Recognition of an Imm33-like domain by an antibody Fv

A surface that mixes exposed hydrophobic groups with carboxylates poses a double problem: a binder must cover the former without leaving the latter stripped of water and short of partners. The target here, an Imm33-like domain-containing protein, offered such a surface across several strands, loops and a helical edge. All structures were predicted, and every verdict on binding came from scoring those models rather than from measurement.

Target sequence: MVGVSRSILQRPAAVSWPLHGLRHPPEGQGDGWYLWTGDLSEAVDFFVPNHVEHVISEWPEVAPYLGLPPGWRVLLAPGYEDIWFDSALLDISDSR

Starting Fv: VH: EVKLVESGGGLVQPGGSLKLSCAASGITLGDFGMSWVRQTPEKRLEWVAYISAISGETYYPDTVKGRFTISRDNAKNSLYLQMSSLRSEDTAMYYCARLLSRSSDPKRMGVWGAGTTVTVSS VL: DIQMTQSPSSLSASLGGKVTITCKASQDISDLLAWYQHKPGKGPRLLIQYADRLAPDIPSRFTGSGSGRDYSFSISNLEPEDIAIYYCLQLANGGTFGGGTQLEIK

The two are predicted to dock like this:
């Protein structure tokens, strides 16, 4: 299970980039991934759980990055990638 | 110290081929998405190729798609641009580059070489 | 493809002055925009990334702003070493540079 924003599920062709991702330590059925496009929101329903297979079917470009360990972030666009480590992601008491 | 050195430029006839090389030091090229960018005689900058670090996927603008191929040899820490079916409008100074990064790590920051000149003329 | 319209194409200004260069994208690029300085015989130098984030070791007299489709870049306290061509670059979909701005200092 990955957390995704509504825009990930409603992928419009013209406005879907850039894609953002971050990975917290796995918890429960979640593998720690959170993916979104557009501005990050603190709304409690901003992220919804989704099966990784469905996310990959809509966003095959993200599949190579889902193997990155907890603590990593990604920013993706066609012809552009930025990946970096953020140790704050490993301390879930401070993450929101 | 991160340094990128391009080579392989020269004079070539229209329809010809040329392979550019970019040797890196102070950075492991395989860890980063890398680009080729050219400056035309009119002083315009144009992105011409990109290769992803993670996926290995390659991207090209329509102006060079099908004629240019970006590749990387991680064992030699080198980036390449194979150019074919060259046209006079491909005349430019060619740079290899890592364009930008959110990371504050100096090894992940943007860096460019000094360039190599390609002239396509009969 | 995303088009970038950079203005003006050339500028002339006095030492110690301030100049502003703009770039307009043909669509929303979500702040995925950089500003570069290019001098003859050298590779381009990154000044600003993500619209307003100053690159390491770049003086704070260089600033960037904007969002959506409309972006601005300014240099204050102009110095002789600022004579260069300046470019914006969008990376939201492929890569597109603006047409460039030649800065002269009188």
């Amino acid at each position: 299970m990955v957390g995704v924003s509504r825009s990930i599920l409603q992928r419009p062709a013209a406005v879907s980039w850039p894609l953002h991702g971050l990975r917290h330590p796995p918890e429960g059925q979640g593998d720690g991934w959170y993916l979104w496009t557009g501005d990050l929101s603190e709304a409690v329903d901003f992220f919804v759980p989704n099966h990784v297979e469905h996310v990959i079917s809509e966003w095959p470009e993200v599949a190579p990055y889902l193997g990155l360990p907890p603590g990593w972030r990604v920013l993706l666009a066609p012809g552009y990638e930025d990946i970096w480590f953020d140790s704050a992601l490993l301390d879930i008491s401070d993450s929101r | 110290e991160v340094k990128l050195v391009e080579s392989g430029g020269g004079l070539v006839q229209p329809g010809g081929s040329l392979k550019l090389s970019c040797a890196a030091s102070g950075i492991t090229l395989g860890d980063f998405g890398m680009s080729w960018v050219r400056q035309t005689p009119e002083k315009r900058l144009e992105w011409v190729a990109y290769i992803s670090a993670i996926s290995g996927e390659t991207y090209y603008p329509d102006t060079v798609k099908g004629r240019f191929t970006i590749s990387r040899d991680n064992a030699k820490n080198s980036l390449y641009l194979q150019m074919s079916s060259l046209r006079s409008e491909d005349t430019a100074m060619y740079y290899c580059a890592r364009l930008l990064s959110r990371s504050s790590d100096p090894k992940r920051m943007g860096v460019w070489g000094a360039g190599t000149t390609v002239t396509v003329s009969s | 493809d995303i088009q970038m319209t950079q203005s003006p194409s050339s500028l002339s200004a006095s030492l110690g002055g301030k100049v502003t260069i703009t770039c307009k994208a043909s669509q929303d690029i979500s702040d995925l925009l950089a500003w570069y300085q290019h001098k003859p015989g050298k590779g381009p130098r990154l000044l600003i990334q993500y619209a307003d984030r100053l690159a390491p070791d770049i003086p704070s007299r260089f600033t960037g702003s904007g969002s959506g489709r409309d972006y601005s870049f300014s240099i204050s306290n102009l110095e002789p070493e600022d004579i260069a061509i300046y470019y914006c670059l969008q990376l939201a979909n492929g890569g597109t540079f603006g047409g460039g701005t030649q800065l002269e200092i009188k």

Binder residues carry the prefix HC (heavy chain) or LC (light chain), and unprefixed residues belong to the target. Numbering is sequential along each chain and follows no antibody scheme. In the starting model, the Fv gathered around Y80, E81 and D82, reaching P64 and Y65 on one side and P18 and W84 elsewhere. Each step was compared with the parent, the best design up to that point.

1. HC F32->L + HC I54->S scored below the parent. HC F32, in CDR-H1, had only grazed E81, whereas HC I54, in CDR-H2, had packed against P64, Y65 and I83. The variant could not be placed with confidence. A small polar serine would cover that hydrophobic patch poorly, although the loss of the phenylalanine may also have disturbed its own loop.

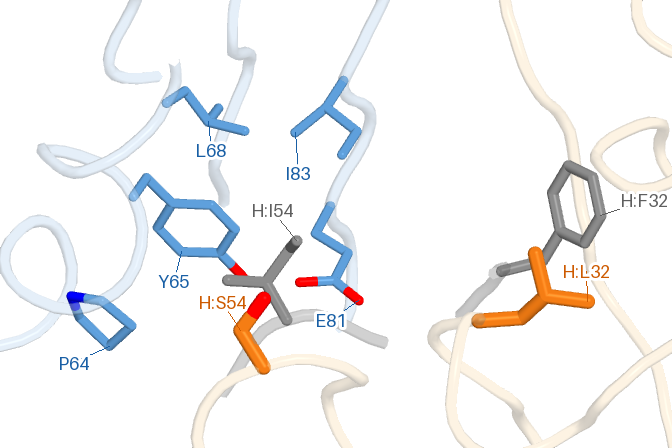
HC I54->S and HC F32->L near P64, Y65, L68, E81 and I83, with old side chains in gray, new ones in orange and target residues in blue. Only one of the repeated predictions is pictured each time, with dashes for its possible hydrogen bonds; the description keeps to bonds found in a majority of the models.

2. With HC Y50->N + LC L32->N, predicted affinity fell steeply. HC Y50 had rested on G79 and Y80 and hydrogen-bonded to the E81 backbone, while LC L32, in CDR-L1, had lain against P18 and Y80. No reliable pose remained. Putting short amides at two positions around Y80 probably removed too much nonpolar cover at once.

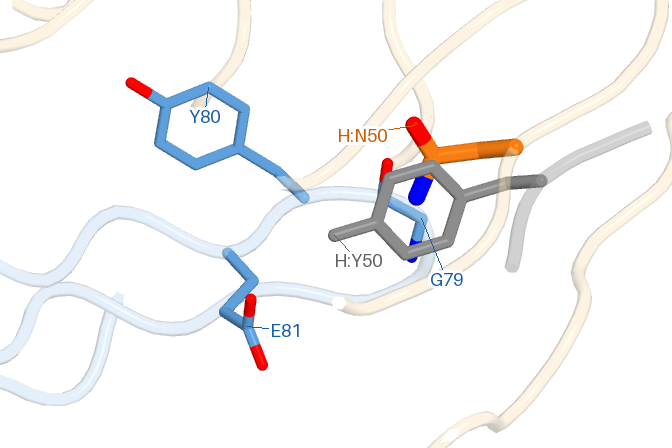
HC Y50->N beside G79, Y80 and E81.

3. HC G33->E + HC Y59->F scored about level with the parent. The phenylalanine kept the tyrosine's packing on P78 and G79, suggesting that the ring sufficed there. The glutamate brought a like charge close to E81, where the glycine backbone had made a hydrogen bond. HC Y50 lost its bond to E81, and bonding to D82 shifted from HC R102 to HC S103, so gains and losses may have cancelled. The parent was kept.

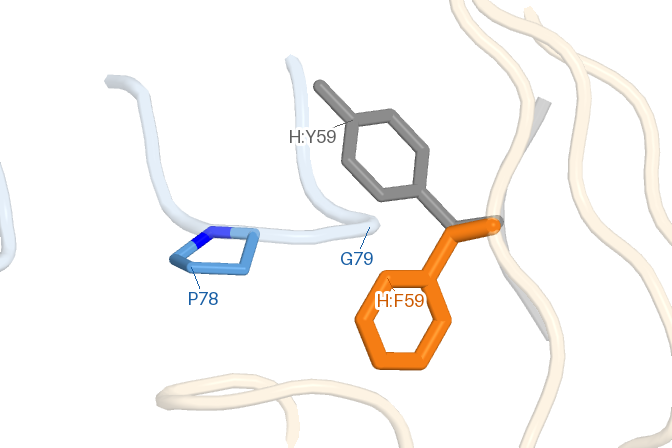
HC Y59->F beside P78 and G79.

4. HC I54->M + LC G94->I left predicted affinity essentially unchanged. Methionine held Y65 and I83, exchanged P64 for L68 and formed a backbone hydrogen bond to E81. In CDR-L3, isoleucine preserved the glycine's main-chain bond to P78 and added packing on it, while LC Y50 slipped off L75. Both positions appeared to tolerate these hydrophobic replacements, but neither was adopted.

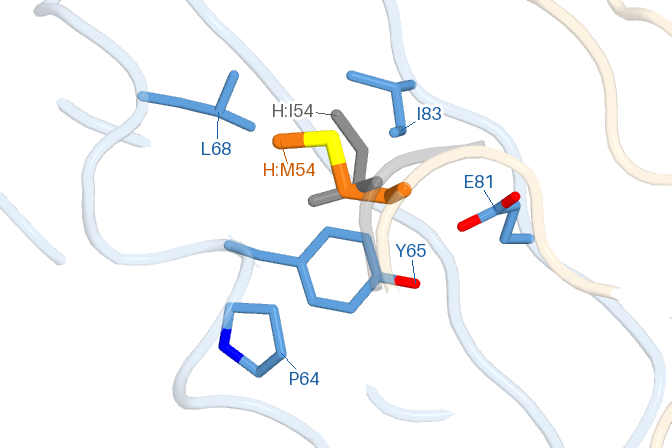
HC I54->M among P64, Y65, L68, E81 and I83.

5. HC I54->T + LC L32->Y was far inferior by the score, and its model had no dependable binding geometry. Threonine kept the branching of isoleucine but offered less hydrocarbon to P64, Y65 and I83. Tyrosine may have been too large for the space that leucine had filled between P18 and Y80. This step could not separate the two effects.

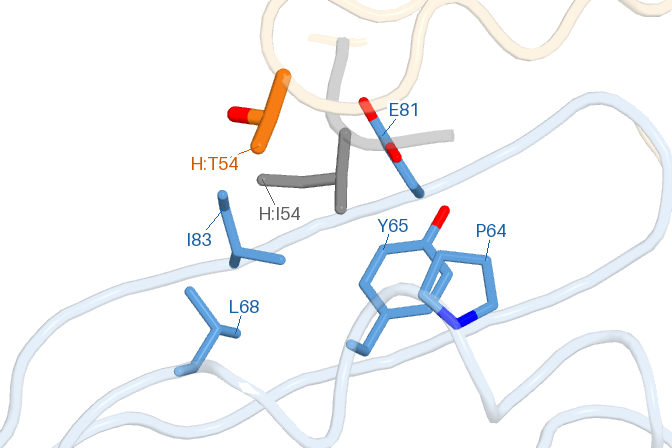
HC I54->T, laid onto the parent's pose, near P64, Y65, L68, E81 and I83.

6. HC S52->A + HC E57->S was expected to help, and the variant became the parent. The serine at HC 52 had hydrogen-bonded to Y65 and E81; alanine simply packed against E81. That glutamate lost its bond to the HC G33 backbone but gained one from the backbone of HC I54, which now also packed on it. Neither residue at HC 57 made a lasting contact. Closer seating of CDR-H2 could explain the gain, as could removing a negative charge near an acidic site.

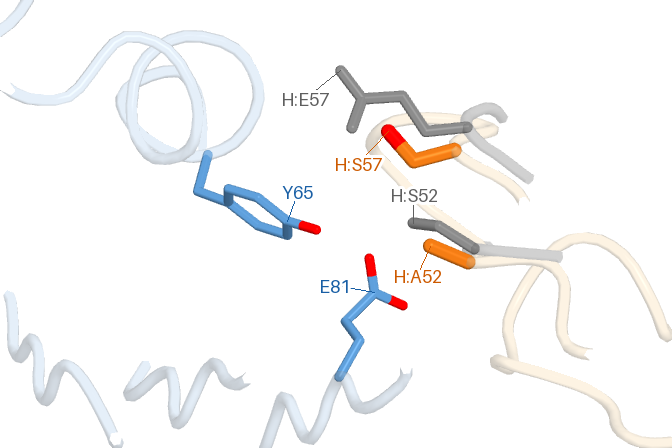
HC S52->A and HC E57->S, with Y65 and E81.

7. HC A52->G + LC G94->L made no appreciable difference to the score, and the parent stayed. Without its methyl group, HC 52 scarcely reached E81. Leucine at LC 94 behaved as isoleucine had, keeping the main-chain bond and leaning on P78. A small loss may have offset a small gain, or neither mattered much.

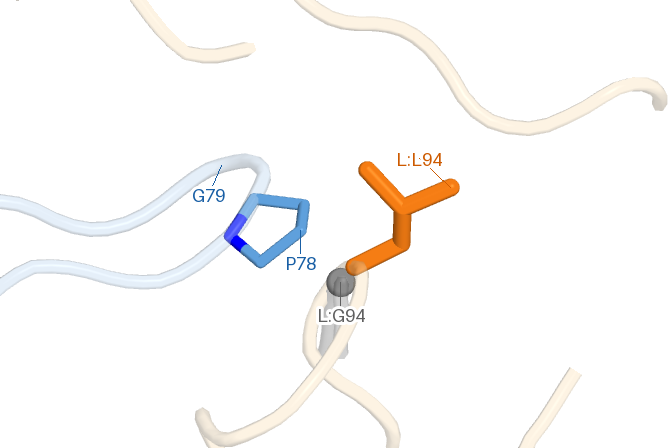
LC G94->L next to P78 and G79.

8. Predicted affinity fell with HC I54->T + HC R102->L. Threonine retained P64, Y65 and the backbone bond to E81, but no longer packed on E81 or I83. In CDR-H3, leucine kept the arginine's backbone bond to D82 and its contact with W84, and added L75. Other CDR-H3 residues also gained on W84, while CDR-L1 loosened at P18 and Y80. Thinner hydrophobic cover at HC 54 or the lost positive charge could have been responsible. Since a pose survived here, on a newer parent, threonine alone may not explain the collapse in step 5.

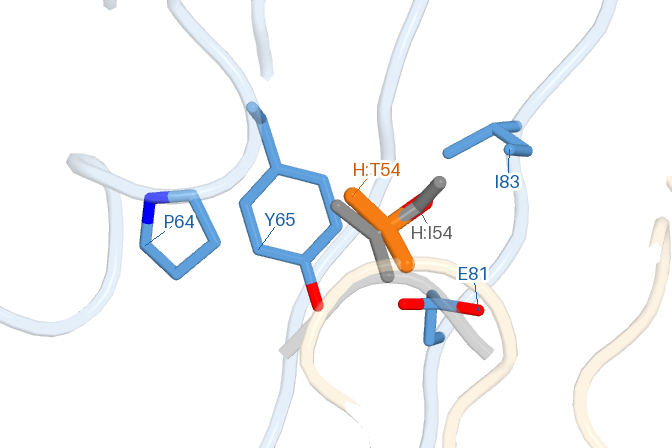
HC I54->T facing P64, Y65, E81 and I83.

9. HC S55->W + HC Y59->S scored far below the parent. HC S55 had fitted against P64 and Y65, hydrogen-bonding to the latter, and HC Y59 had covered P78 and G79. The new complex was too uncertain to interpret. Plausibly an indole crowded the helical edge, serine left the target loop uncovered, or both.

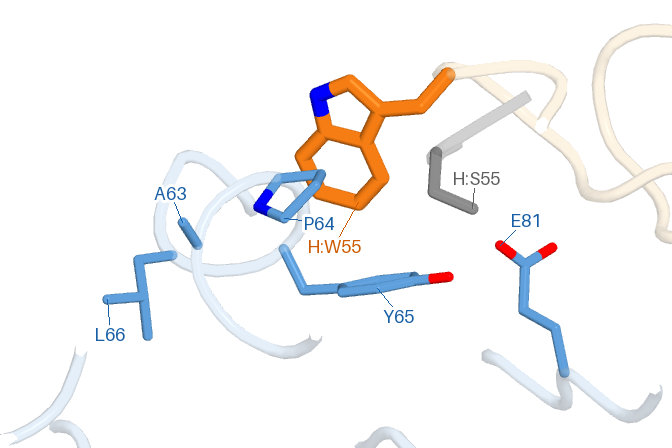
HC S55->W, superimposed on the parent's pose, near P64, Y65 and E81.

10. Predicted affinity rose with HC L100->M + HC R108->Y, and both CDR-H3 mutations were carried forward. Methionine kept the leucine's packing on Y80 and added a backbone hydrogen bond to it. HC R108 had no persistent contact in the parent, but tyrosine packed on W84 and bonded to the F85 backbone. HC S103 also joined W84, HC S101 bonded to D82, and the HC S55 backbone bonded to E81. Tyrosine suits an exposed strand, offering a ring to side chains and a hydroxyl to the main chain, though its share of the gain was not isolated.

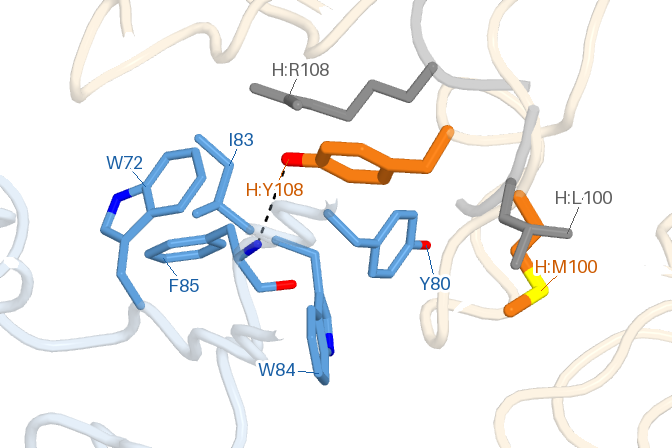
HC R108->Y and HC L100->M, with W72, Y80, I83, W84 and F85.

11. HC Y50->K + LC Y50->R was expected to hurt severely. Lysine gave up the tyrosine's packing on G79, Y80 and E81 and its bond to the E81 backbone, only brushing the target. In CDR-L2, arginine stayed on L75 and formed a salt bridge with D82, replacing hydrogen bonds to Y80 and D82. CDR-H2 also lost contacts with Y65 and E81. The new ion pair apparently could not compensate for removing both rings.

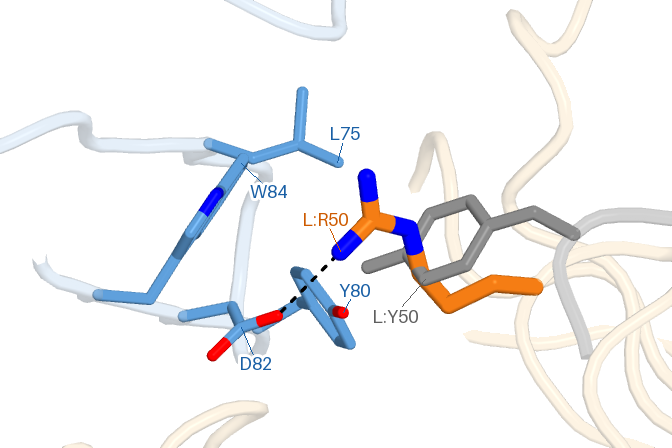
LC Y50->R among L75, Y80, D82 and W84.

12. HC A53->F + LC Y50->T was inferior by the score. Phenylalanine kept the backbone bond to E81 and added packing on E81 and I83. Threonine, however, held none of the tyrosine's contacts with L75, Y80 and D82, and the backbone bonds from HC S55 and HC M100 disappeared. Together with step 11, this suggested that LC 50 needed the tyrosine's combination of ring and hydroxyl, although it was never mutated alone.

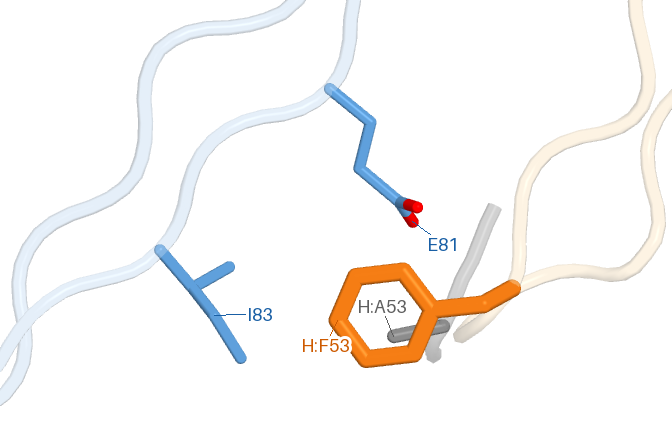
HC A53->F against E81 and I83.

13. HC A52->S + LC N93->Y scored below the parent. The restored serine packed on E81 without recovering its original hydrogen bonds. LC N93 had lightly touched P78, whereas tyrosine reached W17, packing on it and bonding to its backbone. Meanwhile, bonds from HC S55, HC M100 and HC S101 to E81, Y80 and D82 were lost. The peripheral contact may have come at the expense of the center, or the unpaired hydroxyl at HC 52 may have been costly.

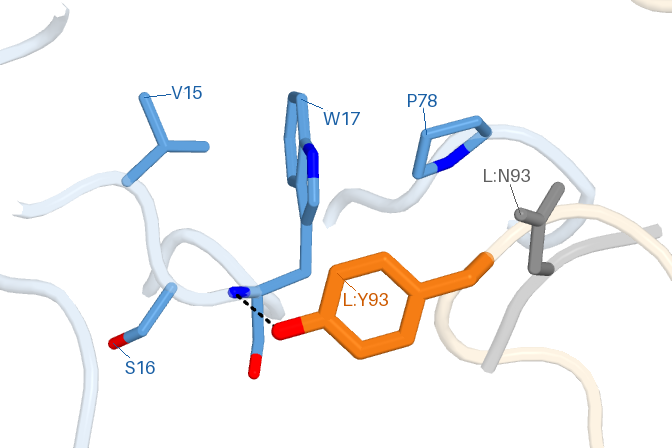
LC N93->Y with V15, S16, W17 and P78.

14. HC Y50->R + HC S104->D was superior by the score and became the parent. The contacts did not explain this result. Arginine merely skimmed G79 and Y80, giving up the tyrosine's packing and backbone bond, and neither residue at HC 104 engaged the target steadily. HC I54 gained L68, but HC S55 and HC M100 lost hydrogen bonds. Longer-range attraction to the acidic site was conceivable, yet lysine at HC 50 had been part of a poorly scoring pair, so no simple charge rule followed.

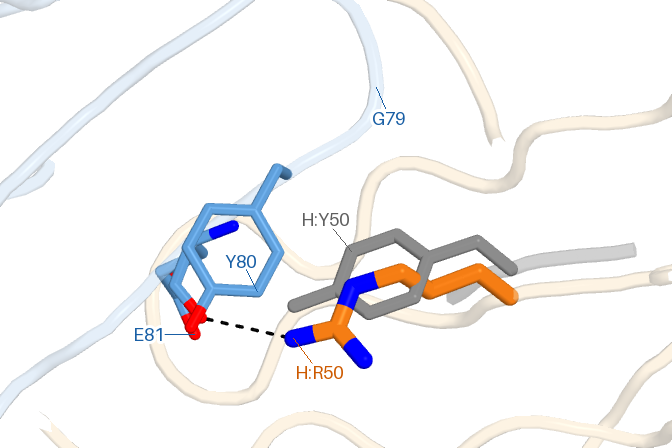
HC Y50->R near G79, Y80 and E81.

15. LC S30->G + LC A92->F lowered predicted affinity. Glycine lost most of the serine's contact with P18. Phenylalanine packed on W17, A77 and P78, where alanine had made only glancing contact, but the main-chain bond between LC G94 and P78 broke. As in step 13, an aromatic reaching from CDR-L3 to W17 coincided with lost hydrogen bonding, perhaps because its bulk shifted the fit.

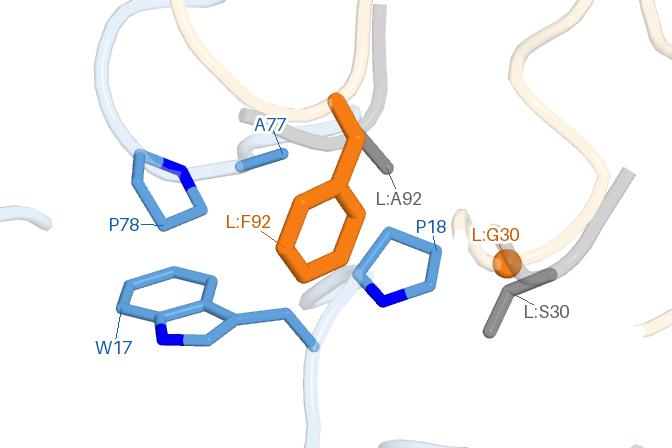
LC A92->F and LC S30->G around W17, P18, A77 and P78.

16. HC S55->P + HC R102->K scored far below the parent and yielded no trustworthy pose. HC S55 had touched P64, and HC R102 had packed on W84 with its backbone bonded to D82. Proline removes an amide hydrogen and restricts the main chain, which could have distorted CDR-H2. Lysine kept the charge but lacked the flat guanidinium group that can lie against an indole.

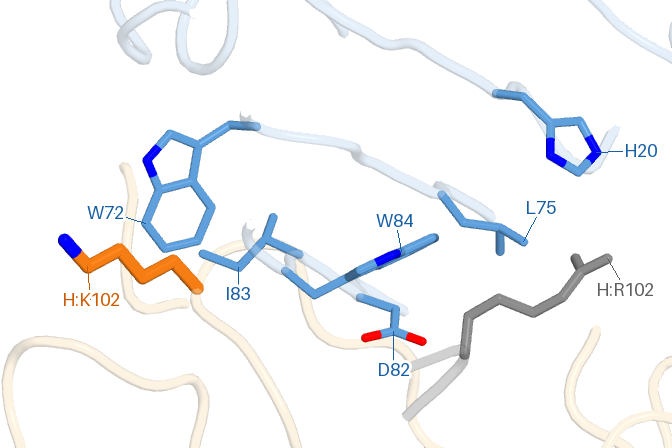
HC R102->K, placed on the parent's pose, near L75, D82, I83 and W84.

17. Predicted affinity dropped sharply with HC R50->Y + HC S101->R. Tyrosine regained its packing on G79 and Y80 and its bond to the E81 backbone. Arginine packed on D82, which serine had hardly touched, but formed no salt bridge. HC Y108 lost both W84 and F85, and HC I54 lost L68. Because tyrosine at HC 50 had served earlier parents, displacement of CDR-H3 by the bulky arginine seemed the likelier cause, though this remained an inference.

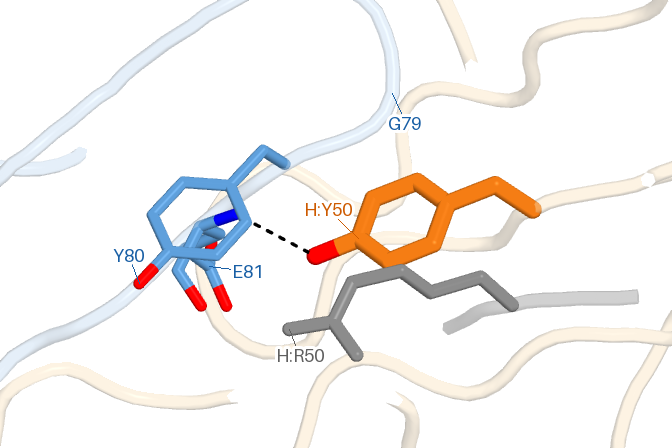
HC R50->Y beside G79, Y80 and E81.

18. LC S30->G + LC L91->V was expected to hurt greatly, and the Fv could no longer be positioned with any certainty. The parent's residues had packed on P18 and Y80, respectively. Since the same glycine had allowed a pose in step 15, suspicion fell mainly on valine, which is shorter than leucine and may have failed to reach Y80.

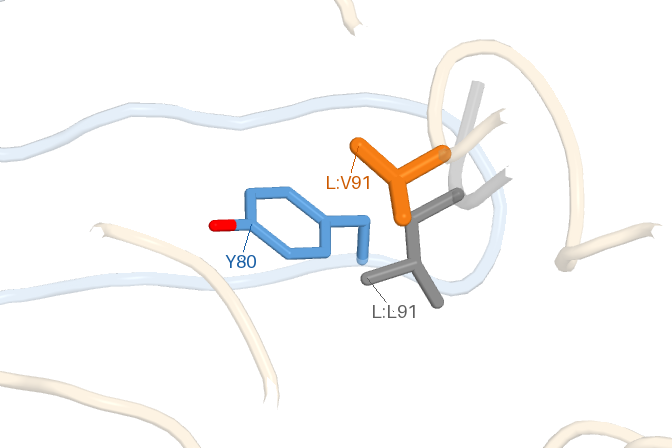
LC L91->V next to Y80.

The best design overall came from step 14 and carried HC Y50->R + HC S52->A + HC E57->S + HC L100->M + HC S104->D + HC R108->Y. It scored far above the starting Fv, although its predicted interface was only moderately confident.

Final Fv: VH: EVKLVESGGGLVQPGGSLKLSCAASGITLGDFGMSWVRQTPEKRLEWVARIAAISGSTYYPDTVKGRFTISRDNAKNSLYLQMSSLRSEDTAMYYCARLMSRSDDPKYMGVWGAGTTVTVSS VL: DIQMTQSPSSLSASLGGKVTITCKASQDISDLLAWYQHKPGKGPRLLIQYADRLAPDIPSRFTGSGSGRDYSFSISNLEPEDIAIYYCLQLANGGTFGGGTQLEIK

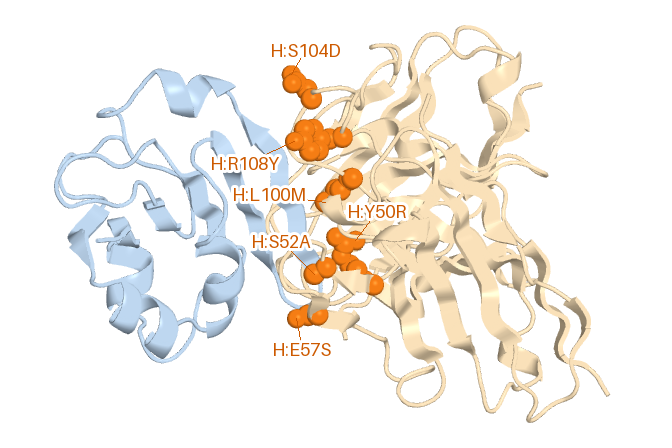
The whole final complex, with the target in pale blue, the binder in pale orange and side chains that differ from the start as orange spheres.

For this target, the predictions favored nonpolar cover around Y80, from leucines at LC 32 and LC 91 and methionine at HC 100, with tyrosine at LC 50 bonding to Y80 and D82. The patch of P64, Y65, L68 and I83 suited a sizable hydrophobe at HC 54, isoleucine or methionine, with small residues at HC 52 and HC 55. W84 was best served by arginine at HC 102 and tyrosine at HC 108, and G79 by a ring at HC 59. E81, D82 and P78 were held largely through the binder's main chain, at HC 53, HC 54, HC 102 and LC 94. Arginine at HC 50, serine at HC 57 and aspartate at HC 104 belonged to the best design without a clear role in contact.

With the caution that mutations always came in pairs, the predictions argued against shortening or adding polarity to the residues at HC 54, LC 32 and LC 91, and against replacing LC Y50. They also disfavored tryptophan or proline at HC 55, arginine at HC 101, and aromatics at LC 92 or LC 93 that reached W17 while hydrogen bonds elsewhere gave way.